The target is a CARD domain-containing protein, or possibly one domain of it, and the binder is a nanobody (VHH).

Target sequence: YNLKNVIAFLTDSKLEEVRAEFIKRISTTVISQLLDDLLHQRILGDEELEEVNVKNKRQDQARMLIDNVRRKGPEASRLLIDFLLARDTYLAEQLGLQNVPAD

Starting nanobody: QVQLVESGGGLVQAGGSLRLSCVVSGSISGILALGWYRQAPGKQRELVAAIAWGGSTFYVDSVKGRFTISKDNAKKTVYLQMNSLKPEDTADYFCNLVTLAGPLQEVWGQGTQVTVSS

Predicted structure:
Amino acid sequence: YNLKNVIAFLTDSKLEEVRAEFIKRISTTVISQLLDDLLHQRILGDEELEEVNVKNKRQDQARMLIDNVRRKGPEASRLLIDFLLARDTYLAEQLGLQNVPAD
Amino acid sequence: QVQLVESGGGLVQAGGSLRLSCVVSGSISGILALGWYRQAPGKQRELVAAIAWGGSTFYVDSVKGRFTISKDNAKKTVYLQMNSLKPEDTADYFCNLVTLAGPLQEVWGQGTQVTVSS
């Protein structure tokens, strides 16, 4: 075992743990904001954004978003968490997604 | 610049306990995980325990139930509580931090020696 391999496991496990509540509670507005953030960081491409946007139901959009990010690995998953903390701090805190304090 | 400083090592009898501390100083963003490694003389450094962002933990089988990793965000400190110590736990213990910088950036402490006597 090394810390890099354990990081991949722990980050994916955290998003899997919160997945259901993320899908249930996230708003359409925050979904749109996260998609823009993830596109700007090149985590998702235009085709992946389209896959989310063609879903009619908010929960299907949220499901597609989190599952696409999880498949991209721990860096992408960390960025999703950081963006959620910025866009909906309350939900992120309720999900237990706080960063380790820097200062 | 980020620095890690370990403390809490020492000599202890088998069956005893020690608590290691790892103080994180400097400005840190993008932390994925913090971990404790150990290295016995003539052996490779091995991961012992890790704590990820959000508090999820990982332990290698040889220490499960005996060691507990925890953190105190206010003190910027990660702890390793070591109970029921065995002579096989004798090693230098190192704190390690990994952040998202591409590629993943690692930061290491200087180590603290733990010696478990029979």

The site is largely helical, with hydrophobic target residues L3, V6, I7, L10 and I81 alongside charged K4, K14, E75 and R78. Target Y1, N2 and a tail from L97 to D103 add loop surface. Numbering is sequential along each chain and follows no antibody scheme.

All structures and binding outcomes here are computational estimates, and none has been measured. Each variant is made from the incumbent, the best design so far, and compared with it.

Q: What does L34M in CDR1 do?

A: Predicted affinity is essentially unchanged, so the starting design stays. Both side chains only graze target L3, which may explain the indifference. Binder I31 loses its contact with target V100.

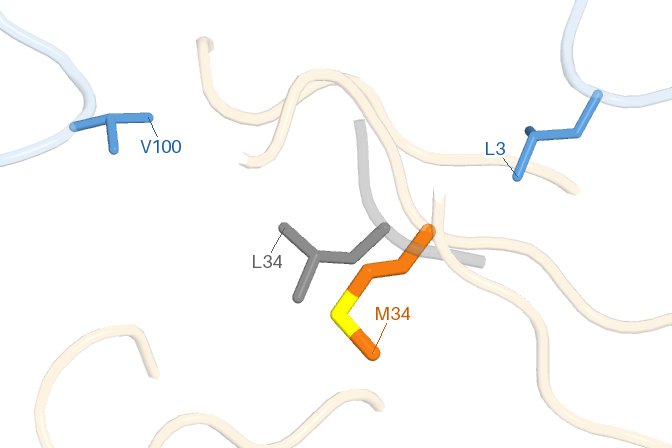
L34M beside target L3 and V100, with the old side chain gray, the new one orange and target residues blue. Each close-up shows one of several predicted models, with close polar atoms joined by dashes; only those that persist from model to model count as bonds in the text.

Q: How does W53F in CDR2 fare?

A: Predicted binding is stronger, and this variant becomes the incumbent. Tryptophan lies against target R78, I81, Q98 and N99 and hydrogen-bonds to the Q98 backbone. Phenylalanine keeps only R78 and I81. The smaller ring may fit more easily, though the contacts alone do not explain the gain.

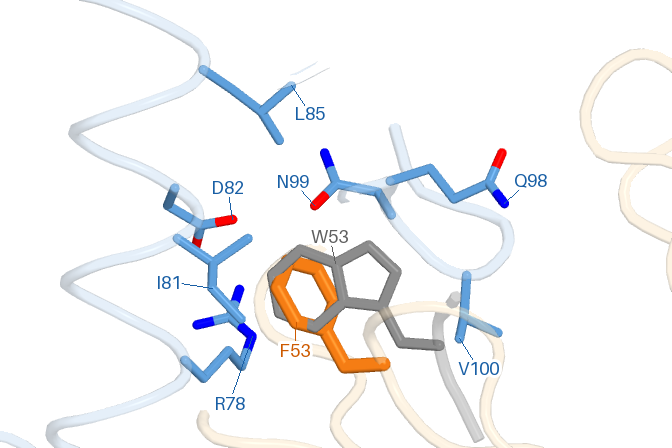
W53F among target residues including R78, I81, Q98 and N99.

Q: What follows from F58G in CDR2?

A: Predicted affinity decreases sharply, and the edit is dropped. F58 covers target Y1, V6 and L10, whereas the glycine variant cannot be placed reliably. Removing the ring probably leaves this hydrophobic patch uncovered.

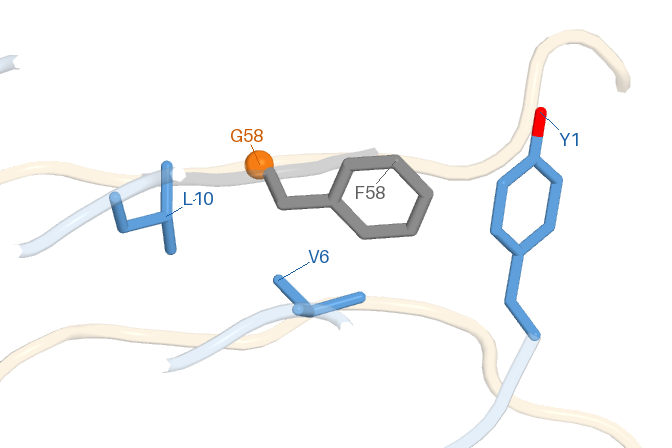
F58G laid onto the earlier pose, with target Y1, V6 and L10.

Q: Suppose G30W, F58L and V98Y are combined, one in each CDR. What happens?

A: The set is predicted to impair binding and is discarded. In the incumbent, G30 skims target R78, F58 covers its patch, and V98 meets target L3 and I7. The variant has no dependable modelled arrangement. Two added rings could cause crowding, but the edits cannot be separated here.

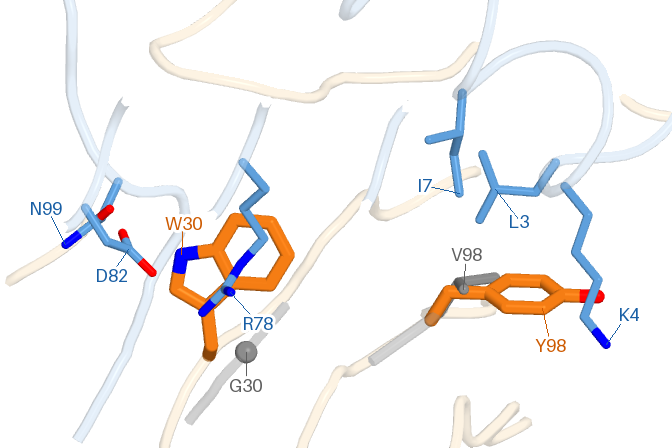
V98Y and G30W overlaid on the earlier pose, near target L3, I7 and R78.

Q: What is the effect of G54L in CDR2?

A: Predicted affinity increases, giving a new incumbent. Glycine makes a backbone-to-backbone hydrogen bond with target Q98, while leucine instead reaches target K14 and L97. Burying leucine against L97 and the lysine's hydrocarbon stem plausibly outweighs losing that bond and the contacts of binder L32 and V98 with target I7.

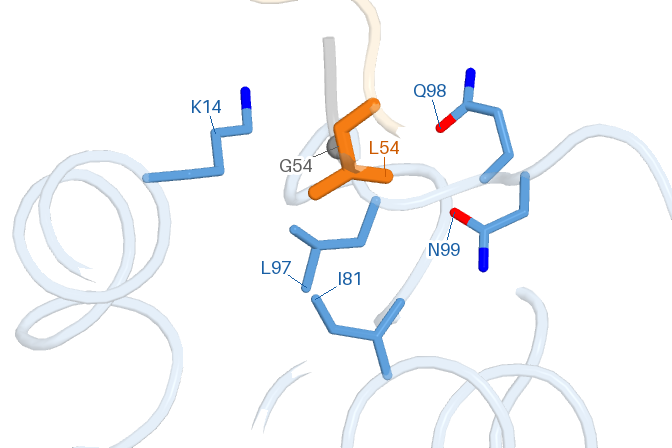
G54L with target K14, I81, L97, Q98 and N99.

Q: How does L34M in CDR1 behave on this incumbent?

A: Predicted binding stays about level, and the edit is not kept. Either residue again only brushes target L3, while binder V98 loses contact with target K4.

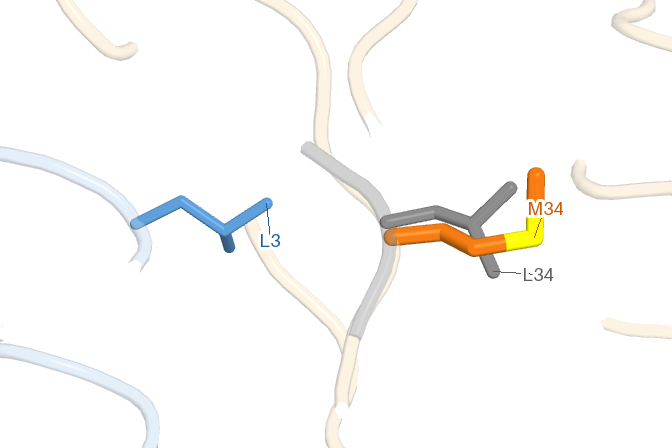
L34M next to target L3.

Q: What does F58L in CDR2 do alone?

A: It is predicted to destabilize the complex, so F58 stays. Here phenylalanine contacts target Y1 and V6, and leucine touches both plus L10. Binder L47 loses target V6, while binder L32 and V98 regain target I7. These contacts do not readily explain the decline, but a broad aromatic face may suit the patch better than a branched chain.

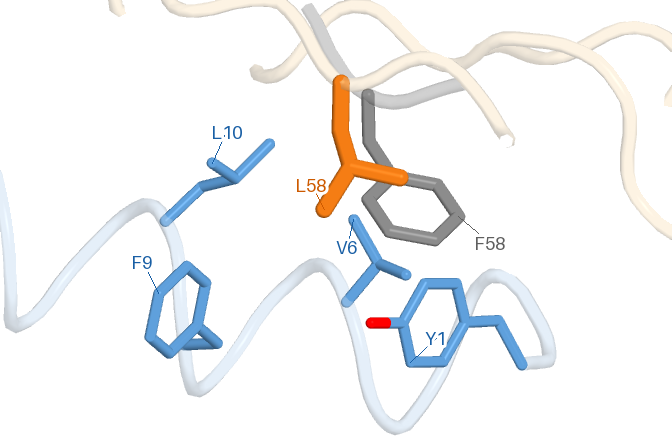
F58L with target Y1, V6, F9 and L10.

Q: What about A33R in CDR1 together with F53L and S56T in CDR2?

A: Predicted binding is much weaker, and none is retained. Beforehand, A33 sits against target L3 and I7, F53 against target T11, R78 and I81, and S56 against target L10. No trustworthy complex emerges afterward. A long, charged arginine facing hydrophobic residues is a plausible cause, though it is not isolated.

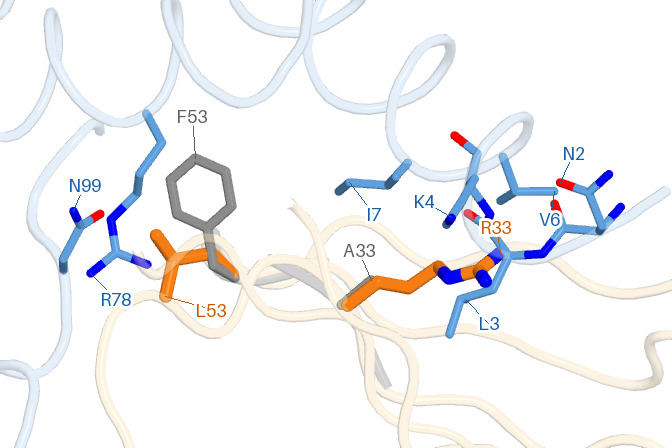
F53L and A33R superimposed on the earlier pose, near target L3, I7 and R78.

Q: How does pairing L34W in CDR1 with F58W in CDR2 turn out?

A: Predicted affinity hardly moves, and the incumbent stands. W34 reaches target P101, where leucine only grazed target L3. W58 keeps target Y1 and V6 and adds L10. Another aromatic residue seems tolerated at position 58, although the two edits could offset each other.

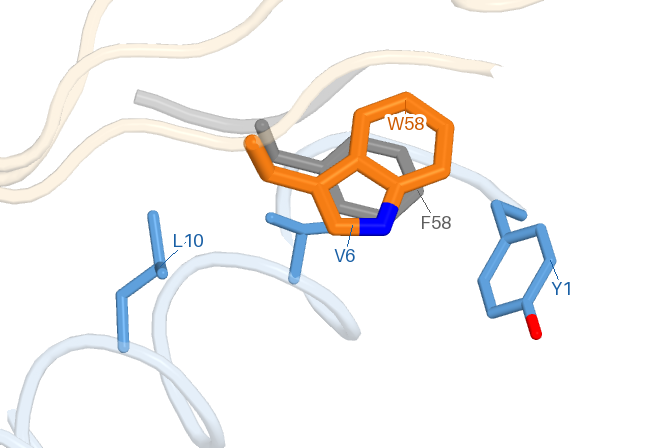
F58W with target Y1, V6 and L10.

Q: What comes of T57F in CDR2?

A: Predicted affinity decreases, so threonine remains. T57 lightly touches target L10, but phenylalanine finds no consistent partner, even as binder L32 and L47 gain target I7 and L3, respectively. The cost may lie in exposing a hydrophobic ring or disturbing the local backbone.

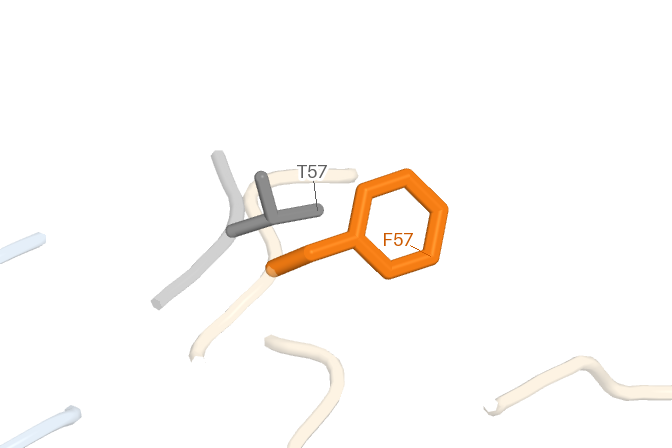
T57F, with no target residue close enough to be drawn.

Q: What happens with G35L in CDR1, S56L in CDR2 and L104Y in CDR3?

A: Together they are predicted to impair binding severely and are rejected. Originally, G35 just reaches target L3, S56 meets target L10, and L104 lies against target K4 and E75. The variant's placement is uncertain. All three edits add bulk, suggesting crowding without showing where.

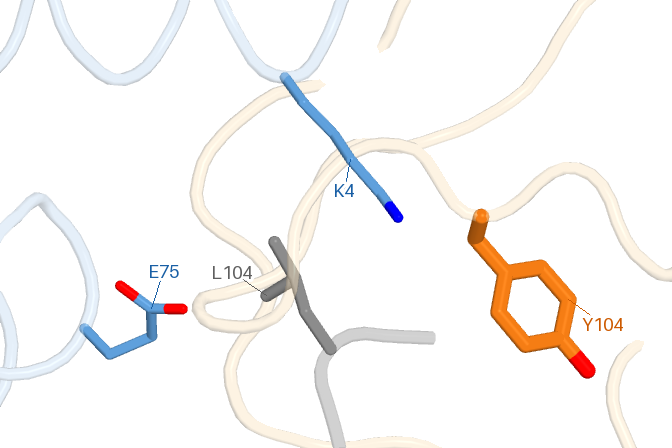
L104Y laid onto the earlier pose, with target K4 and E75.

Q: How does L100R in CDR3 affect the complex?

A: Predicted binding is weaker, and the edit is set aside. Leucine contacts target E75 and R78, while arginine contacts target E75 and L79 without forming a salt bridge. Binder L32 gains target I7 and E75. Placing a positive charge near target R78 may cost more than these contacts return.

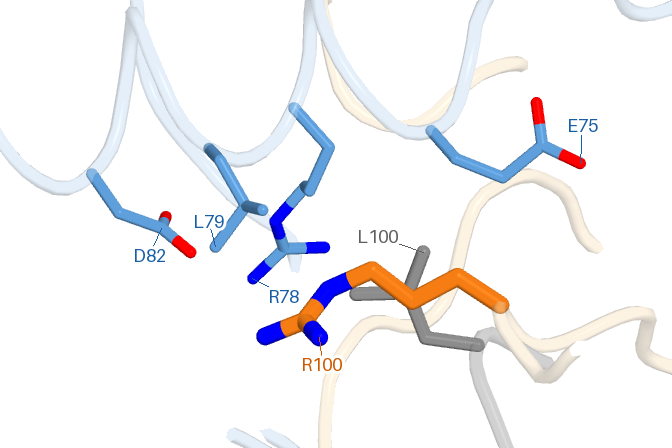
L100R with target E75, R78, L79 and D82.

Q: What does N96G in CDR3 change?

A: It is predicted to destabilize the complex, so N96 is kept. Asparagine rests against target L3, which glycine scarcely reaches. Lost packing or a looser backbone could be responsible, despite new contacts from binder L32 and L47 to target I7 and L3.

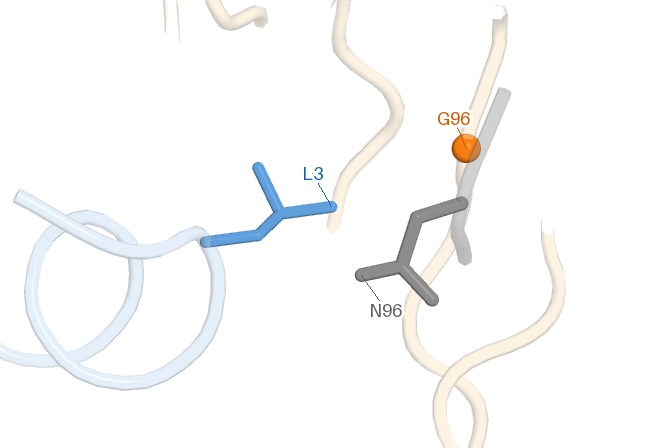
N96G beside target L3.

Q: What is the result of G35V in CDR1?

A: Predicted affinity decreases steeply, and glycine stays. G35 makes only glancing contact with target L3, and with valine no convincing bound arrangement is found. Together with the earlier variant containing G35L, this suggests there is little room for a side chain.

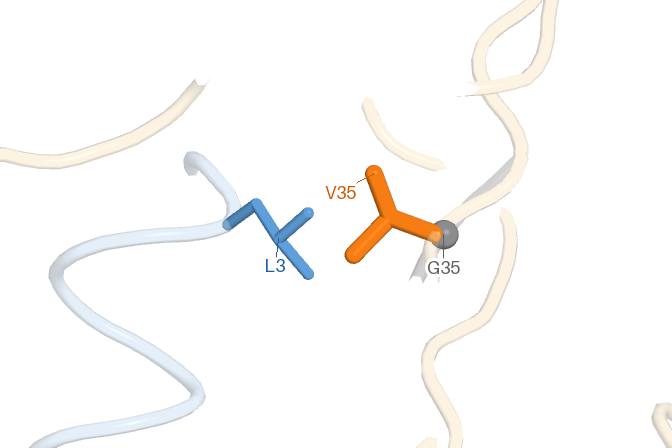
G35V overlaid on the earlier pose, beside target L3.

Q: How does L32Y in CDR1 fare?

A: It is predicted to impair binding and is not adopted. Leucine leans on target R78, whereas tyrosine merely skims target I7 and P101. Binder I31 exchanges its backbone hydrogen bond to target R78 for packing, binder F53 loses target I81, and binder L100 loses target E75. The larger ring apparently unsettles its neighbors.

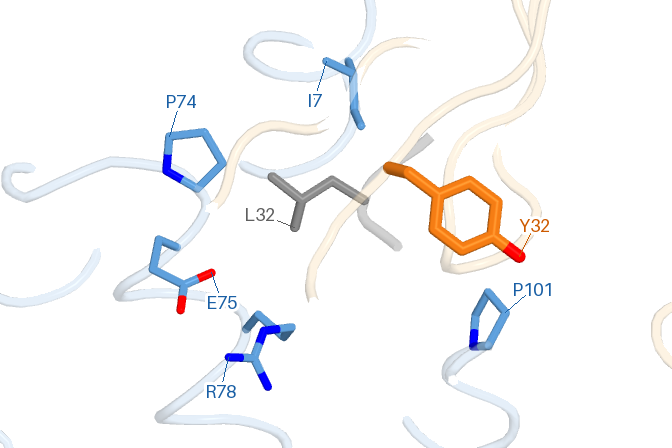
L32Y with target I7, P74, E75, R78 and P101.

Q: What do I31V in CDR1 and L100S and A101R in CDR3 do together?

A: They are predicted to improve binding, and all three enter the incumbent. V31 preserves the backbone hydrogen bond to target R78 and adds contact with target P101. S100 keeps target E75 but gives up R78, and position 101 of the binder has no stable partner before or after. Binder S27 gains a hydrogen bond to target D103 and binder I28 gains target P101 and A102, while binder F53 loses target I81. Closer engagement of the tail by CDR1 may explain the gain, but no single edit can be credited.

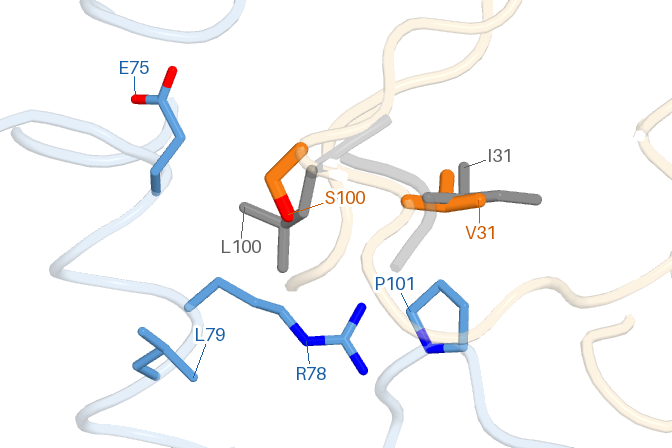
I31V and L100S with target E75, R78, L79 and P101.

Q: What follows from A33G in CDR1 with A52S in CDR2?

A: Predicted binding is much stronger, and the pair is carried forward. A33 presses against target L3 and I7, whereas glycine only brushes I7. S52 contacts target L10, as alanine did. Binder L47 trades target N2 for L3, binder F53 regains target I81, and binder V60 gains target Y1, although binder L32 loses target I7. Removing a methyl group may let the surfaces settle together, but serine's contribution cannot be separated.

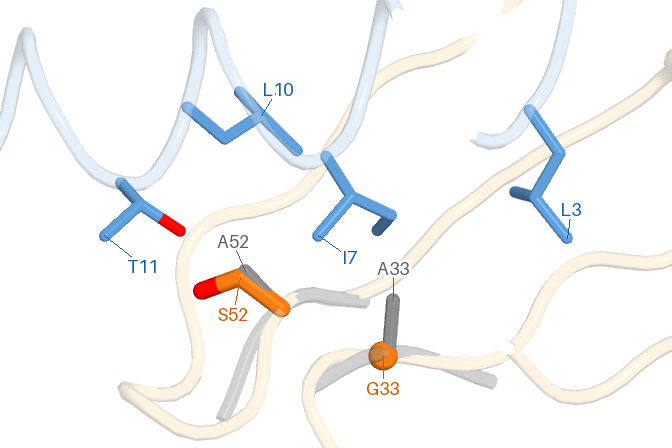
A52S and A33G with target L3, I7, L10 and T11.

Q: What does L54A in CDR2 do?

A: It is predicted to destabilize the complex greatly, so leucine remains. L54 spans target K14, I81 and L97, and the alanine variant has no reliable pose. A methyl group is probably too short to bridge them. That does not fully explain the size of the loss, since earlier designs could be placed with glycine here.

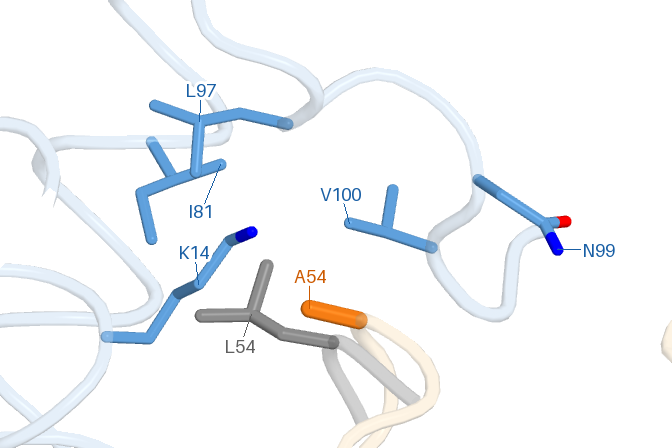
L54A superimposed on the earlier pose, near target K14, I81 and L97.

The best design overall carries I31V, A33G, A52S, W53F, G54L, L100S and A101R. Its predicted binding is far stronger than the starting nanobody's, and its interface is modelled with confidence.

Final nanobody: QVQLVESGGGLVQAGGSLRLSCVVSGSISGVLGLGWYRQAPGKQRELVAAISFLGSTFYVDSVKGRFTISKDNAKKTVYLQMNSLKPEDTADYFCNLVTSRGPLQEVWGQGTQVTVSS

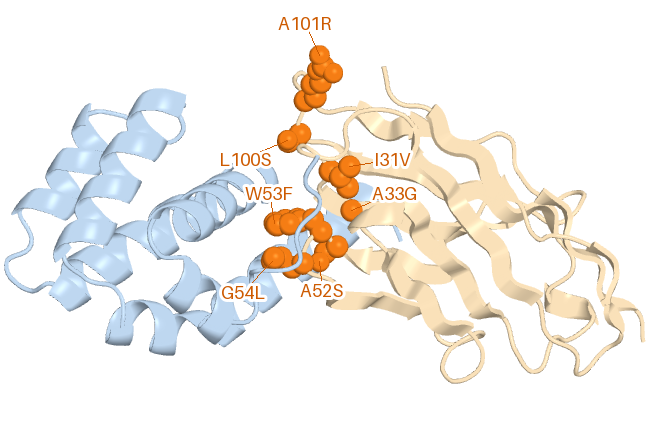
The whole final complex, with the target pale blue, the binder pale orange and side chains that differ from the start as orange spheres.

Against this target, the predictions favor hydrophobic coverage from CDR2. That means phenylalanine over tryptophan at binder position 53, against target R78 and I81, leucine at 54 to reach target K14, I81 and L97, and an aromatic ring at 58 over target Y1, V6 and L10. Binder Y37, L47, N96 and V98 surround target L3, with Y37 also hydrogen-bonding to its backbone. Small residues are favored nearby, namely glycine at binder position 35 and the G33 and S52 pair.

Polar contacts complete the modelled interface. The backbones of binder S29 and V31 hydrogen-bond to target R78, with binder L32 packed alongside. Binder S27, I28 and K76 hold target D103, K76 through a salt bridge, and binder K71 and N73 hydrogen-bond to target N99.

The predictions disfavor trimming binder L54, F58 or N96, adding bulk at 35, and placing tyrosine at 32, phenylalanine at 57 or arginine at 100. Arginine at 33 is also suspect, though it appears only in combination.